Client: Which surface of the target does the binder cover?

Consultant: A lysine-rich patch of helices, strands and loops, with some exposed aromatic side chains. The target is a Phage-Barnase-EndoU-ColicinE5/D-RelE like nuclease 2 domain-containing protein from the Patescibacteria group, possibly just one domain of it.

Client: Here is the target sequence: MDRIIIDAVDYRGHRVILTEKKWQEKSKQHPELKSKTFLKNLEDTIKNPEEVWEDYSDKSNKICCYKKYSKVSYVKVIIWCSSTPCNVVSAFETNKIKEEIYQPDIKRLK

And the starting minibinder, 76 residues long: GIKVRVELDREDNAIRFEFEGVSEEEARRFYRELDREFGDYVSLYRDENGNYVIYVHDYPRVPPKKLEELKRRLSR

Predicted starting complex, target first:
């Protein structure tokens, strides 16, 4: 049985989880995920994102949420919502929102 | 030559480079090369099989021909 390390209600009212298994997998690639501060910011980005885009790979079921935490630091959270609850499939720190990767055909949701 | 697999990772919207049979020093050289070329967010880690993996993030729209070109260049 997989433990849940984030269990939040997102900005739309949907339940979103991050499982321990996914967290362990992604922490190898994104070591900031091991930080308690980053996990709090991740959860906050789920609840209160500043920008939300449909994801290129699955416009109907997958979103990218972003929130700025410093002049040069954003949290990006990628959420898969084809099931209940929705699942965080990746999250990491980035230095900007590359809006051009979504243009012209990917919809901004927030 | 060097054995590398190059593909799109749709979970992260990243170009995934998986290198087999390379040393840590060789992997770090590839990391610096790809970081210089792409510049945004490039990560390097070692997977469960001992292979070095490099991700170049925020490239969801890479044509298959470009992936093949990268593979050929890095496999030399």
């Amino acid at each position: 049985m997989d433990r849940i390390i984030i269990d939040a209600v997102d900005y739309r009212g949907h339940r979103v989880i991050l499982t321990e298994k996914k967290w362990q997998e992604k922490s190898k690639q994104h070591p900031e995920l091991k930080s308690k501060t980053f996990l709090k910011n991740l959860e906050d980005t789920i609840k209160n994102p500043e920008e939300v885009w449909e994801d290129y790979s699955d416009k109907s079921n997958k979103i990218c949420c972003y929130k700025k935490y410093s002049k040069v630091s954003y949290v990006k959270v990628i959420i898969w919502c084809s099931s209940t609850p929705c699942n965080v499939v990746s999250a990491f720190e980035t230095n900007k929102i590359k809006e051009e990767i979504y243009q012209p055909d990917i919809k901004r949701l927030k | 030559g060097i054995k590398v697999r190059v593909e799109l990772d749709r979970e992260d919207n990243a170009i995934r480079f998986e290198f087999e049979g390379v040393s840590e020093e060789e992997a770090r050289r590839f990391y610096r090369e790809l970081d210089r070329e792409f510049g945004d967010y490039v990560s390097l880690y070692r997977d469960e099989n001992g292979n070095y993996v490099i991700y170049v993030h925020d490239y969801p729209r890479v044509p298959p021909k470009k992936l093949e070109e990268l593979k050929r260049r890095l496999s030399r």

Consultant: The structures and the effect of every edit are computed predictions, not measurements. Each round is compared with the parent, the best design so far.

Client: What comes of changing the binder's serine 43 to asparagine?

Consultant: Predicted affinity increases, and the edit is kept. Ser43, on the third strand, only grazes the target's Gln29, whereas asparagine hydrogen-bonds to that residue's backbone, probably thanks to its longer reach. Binder His57 also settles against target His30.

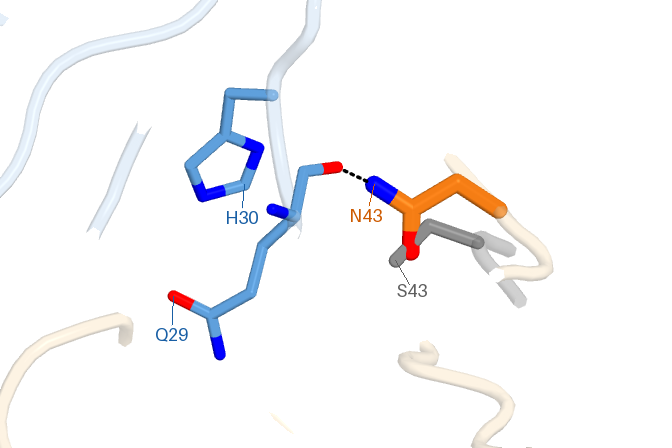
Serine 43 to asparagine beside Gln29 and His30, with the old side chain gray, the new one orange and target residues blue. Dashes in these pictures mark polar contacts in a single prediction; the discussion ignores those that don't recur across predictions.

Client: And asparagine 13 to arginine with arginine 16 to tryptophan?

Consultant: The pair scores far below the parent. On the second strand, Arg13 replaces a hydrogen bond to target Asp55 with salt bridges to Asp55 and Glu99, but sits near the target's like-charged Lys76. Trp16 hardly reaches target Gln29, and binder Tyr41 and Asn43 lose hydrogen bonds. This round cannot separate the two edits.

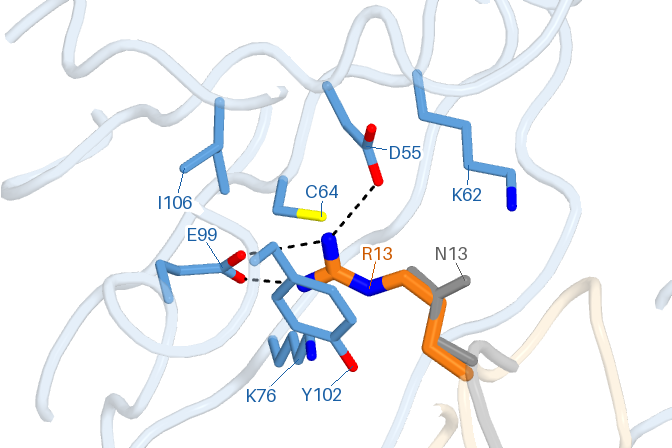
Asparagine 13 to arginine among target residues including Asp55, Lys76, Glu99 and Tyr102.

Client: What about alanine 14 to serine with tyrosine 55 to threonine?

Consultant: The calculation favors them, so both join the parent. On the fourth strand, threonine keeps tyrosine's hydrogen bond to target Gln29 with much less bulk, while position 14 makes no lasting contact either way. The binder's Arg10 and Glu11 gain backbone hydrogen bonds to target Ser57 and Lys62, respectively. That loop may seat better, though neither edit can take sole credit.

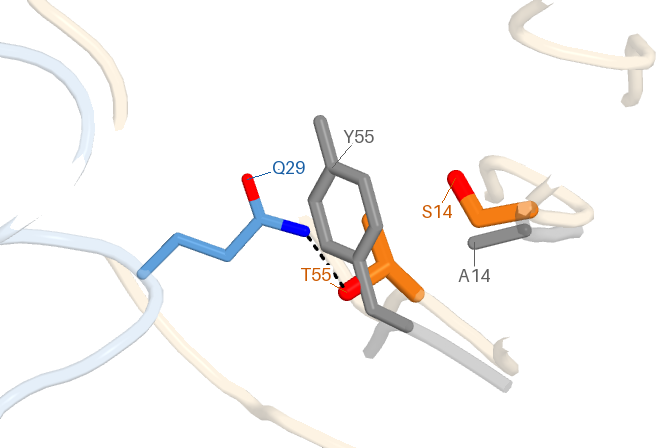
Tyrosine 55 to threonine and alanine 14 to serine, with target Gln29.

Client: Next, tyrosine 41 to aspartate with arginine 76 to glutamine?

Consultant: This scores above the parent, and both edits carry forward. The binder's loop residue Tyr41 lies against target His30 and Phe92 and hydrogen-bonds to His30 and Glu32. Aspartate instead hydrogen-bonds to target Thr94 and forms a salt bridge with Lys98. An acid plausibly suits this basic edge, even though binder Asn43 loses its hydrogen bonds. Binder position 76 has no stable contact, but its contribution cannot be excluded.

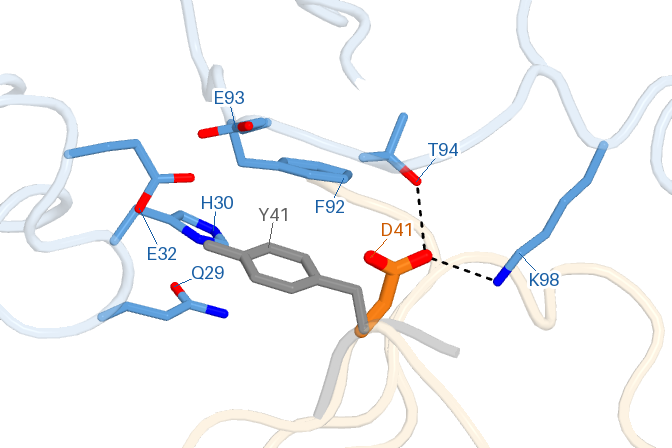
Tyrosine 41 to aspartate, with target residues including His30, Phe92, Thr94 and Lys98.

Client: How does arginine 16 to tryptophan fare alongside valine 53 to isoleucine?

Consultant: Predicted affinity decreases. Neither original residue holds a target contact, while Trp16 rests on target Gln29 and Ile53, on the fourth strand, meets target Pro31. But the binder shifts, and its Arg10 lets go of target Ser57 and Lys62. The added packing apparently fails to compensate.

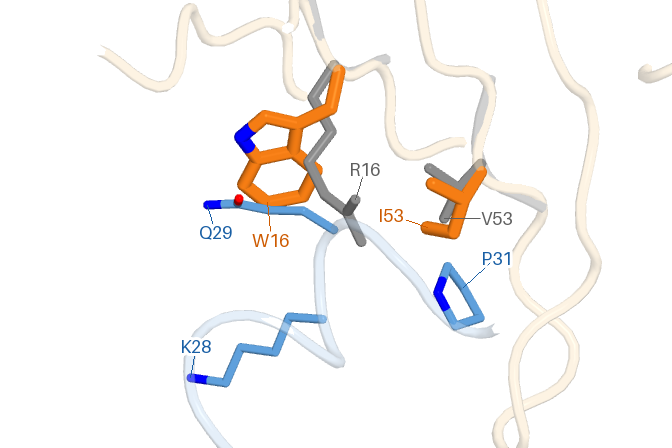
Arginine 16 to tryptophan and valine 53 to isoleucine near target Lys28, Gln29 and Pro31, with the parent overlaid on the new pose.

Client: And arginine 16 to tryptophan alone?

Consultant: It is strongly disfavored by the calculation. The ring gains the same contact with target Gln29, and binder Arg10 again releases target Ser57 and Lys62. Meanwhile binder Asp9 pairs with target Lys26, and binder Asp12 bonds to target His30 and Ser90. This looks like a poorer seating of the loop, despite its new bonds.

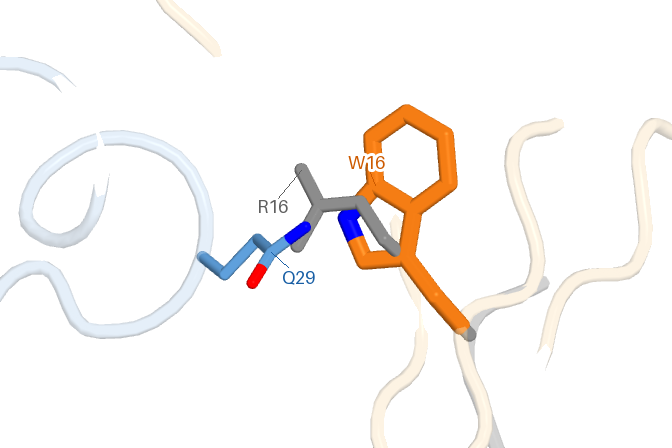
Arginine 16 to tryptophan by target Gln29, with the parent overlaid on the new pose.

Client: What does asparagine 13 to arginine do by itself?

Consultant: Predicted affinity decreases sharply. The hydrogen bond to target Asp55 gives way to packing against Ile101, and the binder's Arg10 loop rearranges in the same way. A short, neutral amide seems to fit here better than a long, positive side chain.

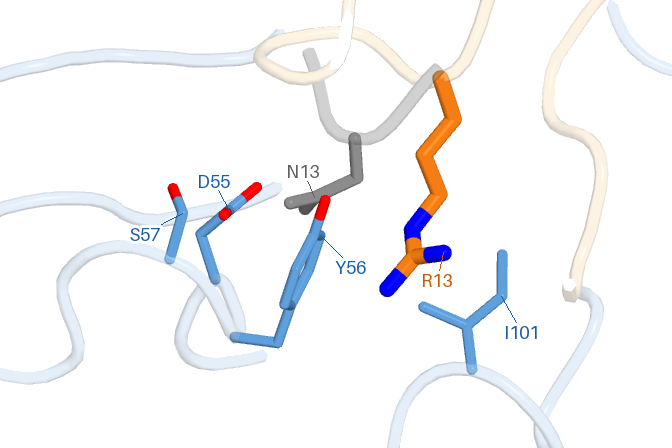
Asparagine 13 to arginine, with target Asp55, Tyr56, Ser57 and Ile101.

Client: How about histidine 57 to phenylalanine with proline 60 to valine?

Consultant: Together they score far below the parent. Phe57, on the fourth strand, still lies against target His30 and Phe92 and gains a backbone bond to Lys98, but its ring cannot make histidine's hydrogen bonds to Gln29 and His30. In the following loop, Val60 keeps proline's contact with target Tyr56 but loses Ile101. Either loss could matter.

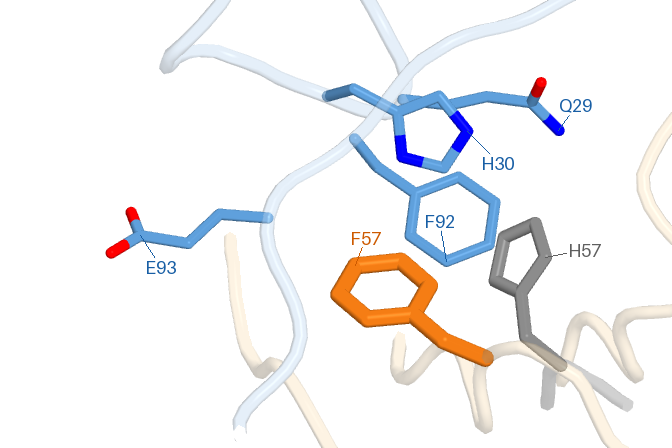
Histidine 57 to phenylalanine, with target Gln29, His30, Phe92 and Glu93.

Client: And arginine 16 to tryptophan with serine 23 to threonine?

Consultant: The calculation strongly disfavors the pair. Binder loop position 23 stays out of steady contact before and after. Trp16 meets target Gln29 and binder Arg10 loses its hold, as with tryptophan alone, so threonine offers no evident rescue.

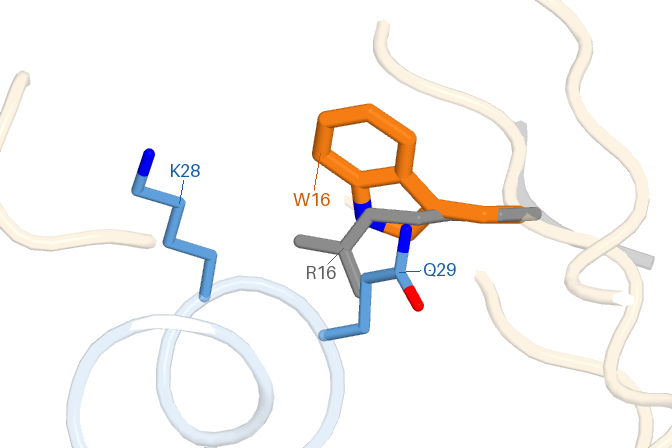
Arginine 16 to tryptophan near target Lys28 and Gln29, with the parent overlaid on the new pose.

Client: What if arginine 16 to tryptophan comes with proline 60 to leucine?

Consultant: There is a large decrease in predicted affinity. Leucine touches target Tyr56 and Ile101, as proline does, but Trp16 on target Gln29 again comes with binder Arg10 detaching. The tryptophan could be enough to explain this.

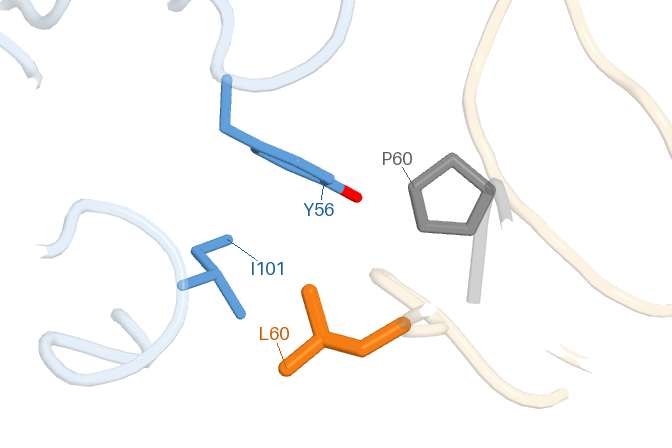
Proline 60 to leucine by target Tyr56 and Ile101, with the parent overlaid on the new pose.

Client: Then proline 60 to leucine on its own?

Consultant: It also scores far below the parent. Here leucine keeps target Tyr56 but loses Ile101, and binder Arg61 loses its hydrogen bond to the backbone of target Tyr102, as in the valine variant. Proline's rigid ring may shape the loop for both contacts.

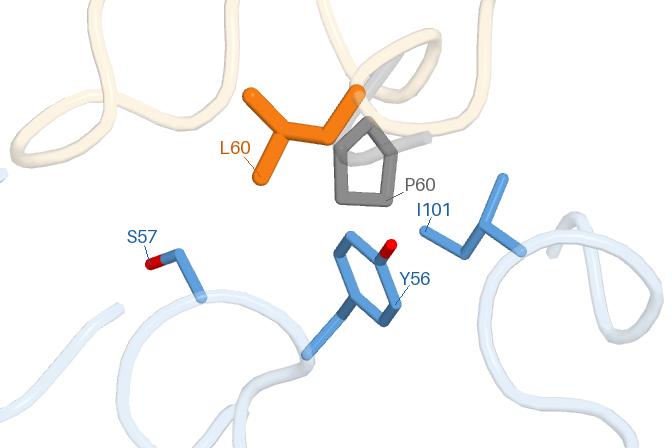
Proline 60 to leucine, with target Tyr56, Ser57 and Ile101.

Client: And valine 53 to isoleucine alone?

Consultant: Predicted affinity decreases greatly. Neither side chain has a stable target contact here, yet binder Arg10 again parts from target Ser57 and Lys62. The contacts do not explain how so small an edit disturbs that loop.

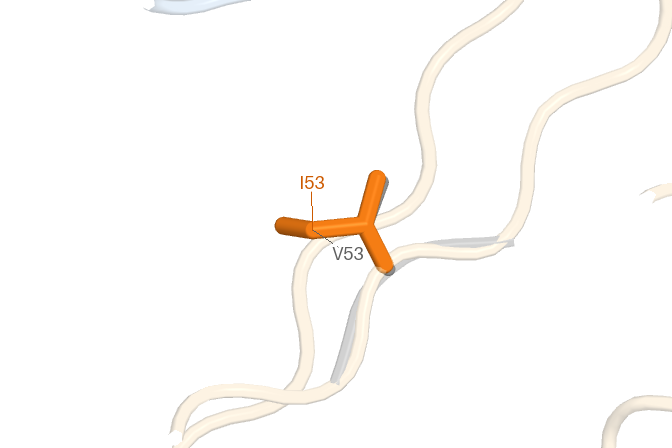
Valine 53 to isoleucine, with the parent overlaid on the new pose.

Client: What happens with arginine 46 to leucine?

Consultant: It scores about level with the parent, which stays. Both side chains at this third-strand position merely brush target Lys28, so the charge seems to matter little.

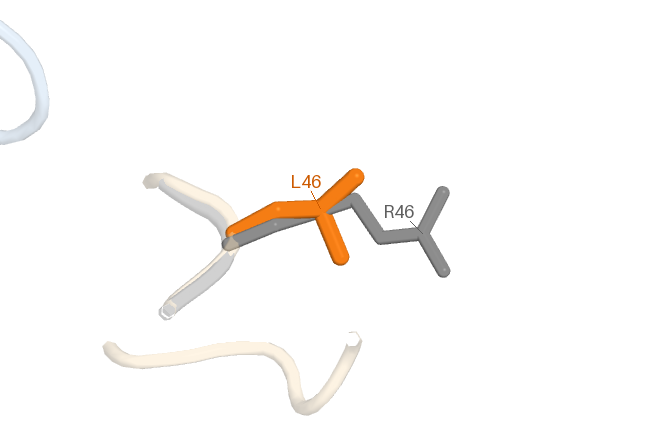
Arginine 46 to leucine on the binder.

Client: Next, aspartate 12 to asparagine with tyrosine 45 to arginine?

Consultant: They are heavily disfavored by the calculation. In the parent, loop residue Asp12 forms a salt bridge with target Lys26, and Tyr45, on the third strand, rests on target Lys28 and Gln29. The variant cannot be placed reliably, so its contacts are unknown. Removing an acid and adding a base may both be costly beside lysines.

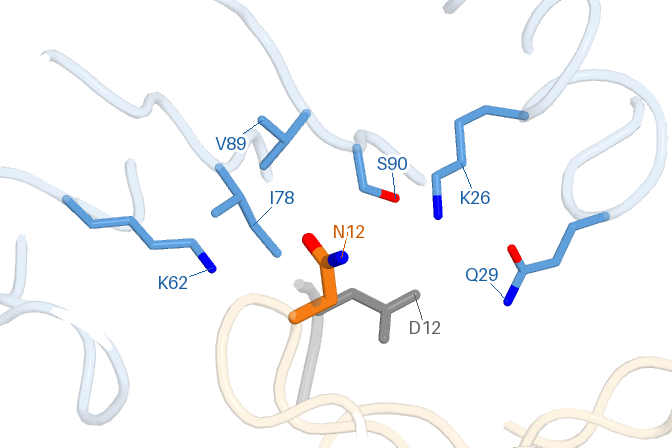
Aspartate 12 to asparagine, overlaid on the parent's pose near target residues including Lys26, Lys62 and Ser90.

Client: What about aspartate 47 to asparagine?

Consultant: That scores far below the parent. This third-strand position has no lasting target contact in either form, though binder His57 loses its hydrogen bond to target His30. Less negative charge might weaken attraction to the basic surface, but the contacts leave the size of the drop unexplained.

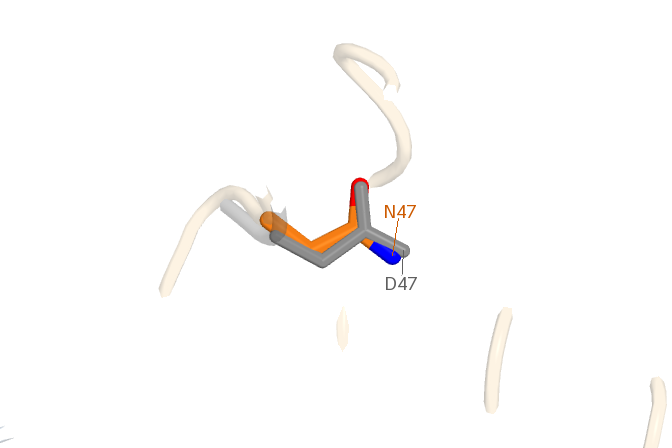
Aspartate 47 to asparagine, with the parent overlaid on the new pose.

Client: And aspartate 12 to leucine?

Consultant: Predicted affinity decreases steeply. Leucine cannot form aspartate's salt bridge with target Lys26, and no dependable binding arrangement emerges. Both variants lacking Asp12 share that uncertainty, suggesting that its charge helps position the binder.

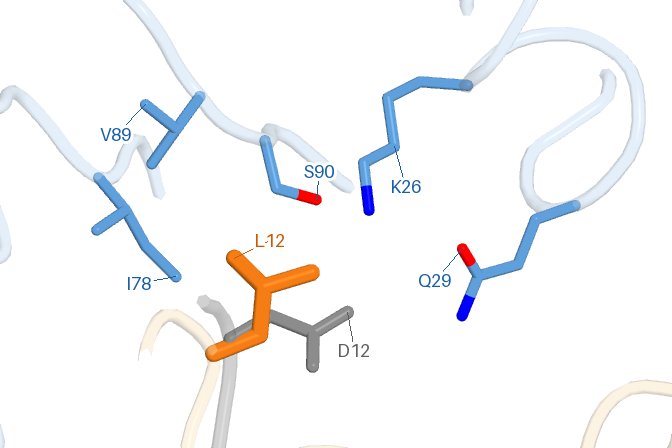
Aspartate 12 to leucine, overlaid on the parent's pose near target Lys26, Gln29, Ile78, Val89 and Ser90.

Client: How do arginine 10 to tyrosine and glutamate 11 to tyrosine fare together?

Consultant: The calculation disfavors them by a wide margin. Their backbone bonds to target Ser57 and Lys62 survive, but Glu11's salt bridges to target Lys22 and Lys26 disappear, and binder Pro60 leaves target Tyr56 and Ile101. The lost acid is a plausible cause, although neither edit is isolated.

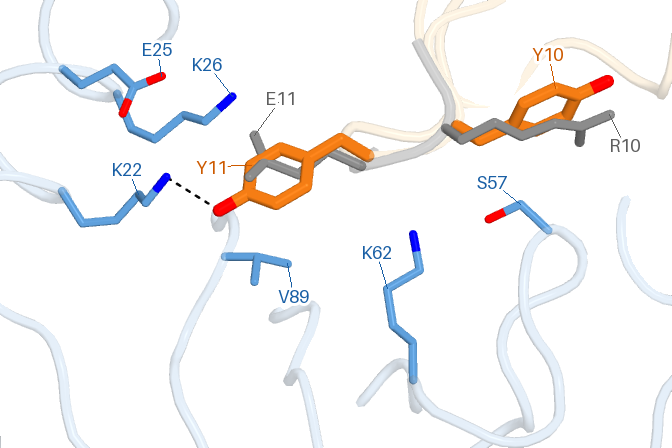
Arginine 10 to tyrosine and glutamate 11 to tyrosine, with target Lys22, Glu25, Lys26, Ser57, Lys62 and Val89.

Client: And tyrosine 45 to tryptophan?

Consultant: It scores below the parent. Tryptophan covers target Lys28 and Gln29 just as tyrosine does, while binder His57 loses its hydrogen bond to target His30. The larger ring finds no new partner and may nudge the neighboring strand.

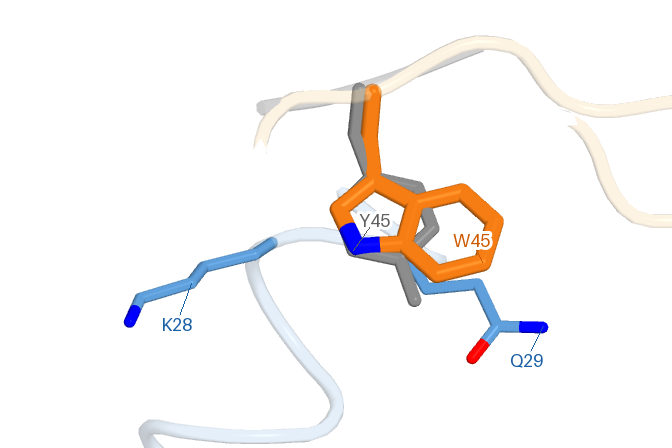
Tyrosine 45 to tryptophan, with target Lys28 and Gln29.

Client: Which design is best overall?

Consultant: The parent from round four, with predicted affinity far above the start. It carries serine 43 to asparagine, alanine 14 to serine, tyrosine 55 to threonine, tyrosine 41 to aspartate and arginine 76 to glutamine.

Its sequence is: GIKVRVELDREDNSIRFEFEGVSEEEARRFYRELDREFGDDVNLYRDENGNYVITVHDYPRVPPKKLEELKRRLSQ

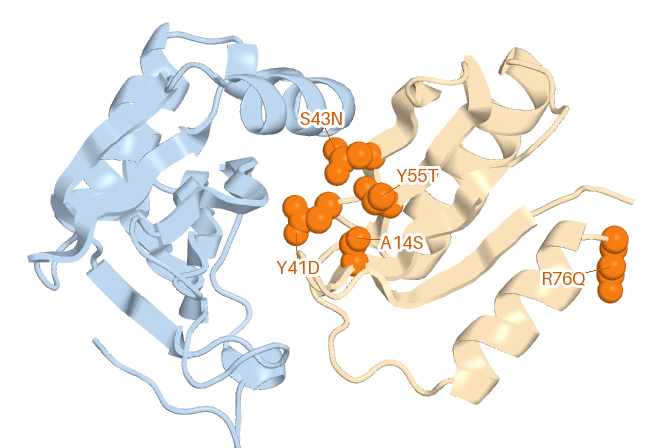
The final complex, with the target pale blue, the binder pale orange and side chains that differ from the start as orange spheres.

Client: So what does this target want from a binder?

Consultant: The predictions favor binder acids facing target lysines: Glu11 at Lys22 and Lys26, Asp12 at Lys26, Asp40 and Asp41 at Lys98, and Asp58 at Lys76. They also favor compact hydrogen-bonding side chains, with Asn13 at target Asp55, Thr55 at target Gln29, and His57 at target Gln29 and His30. For packing, they prefer Tyr45 on target Lys28 and Gln29, and rigid Pro60 on target Tyr56 and Ile101. The binder's Arg10 backbone holds target Ser57 and Lys62, while its Arg61 side chain bonds to the target backbone from Ile101 to Gln103.

They disfavor removing the binder's acids at 12 or 47, arginine at 13, tryptophan at 16 or 45, isoleucine at 53 and leucine at 60. Even residues without direct contact can matter, and every variant that trades Arg10's hold for new contacts scores below its parent.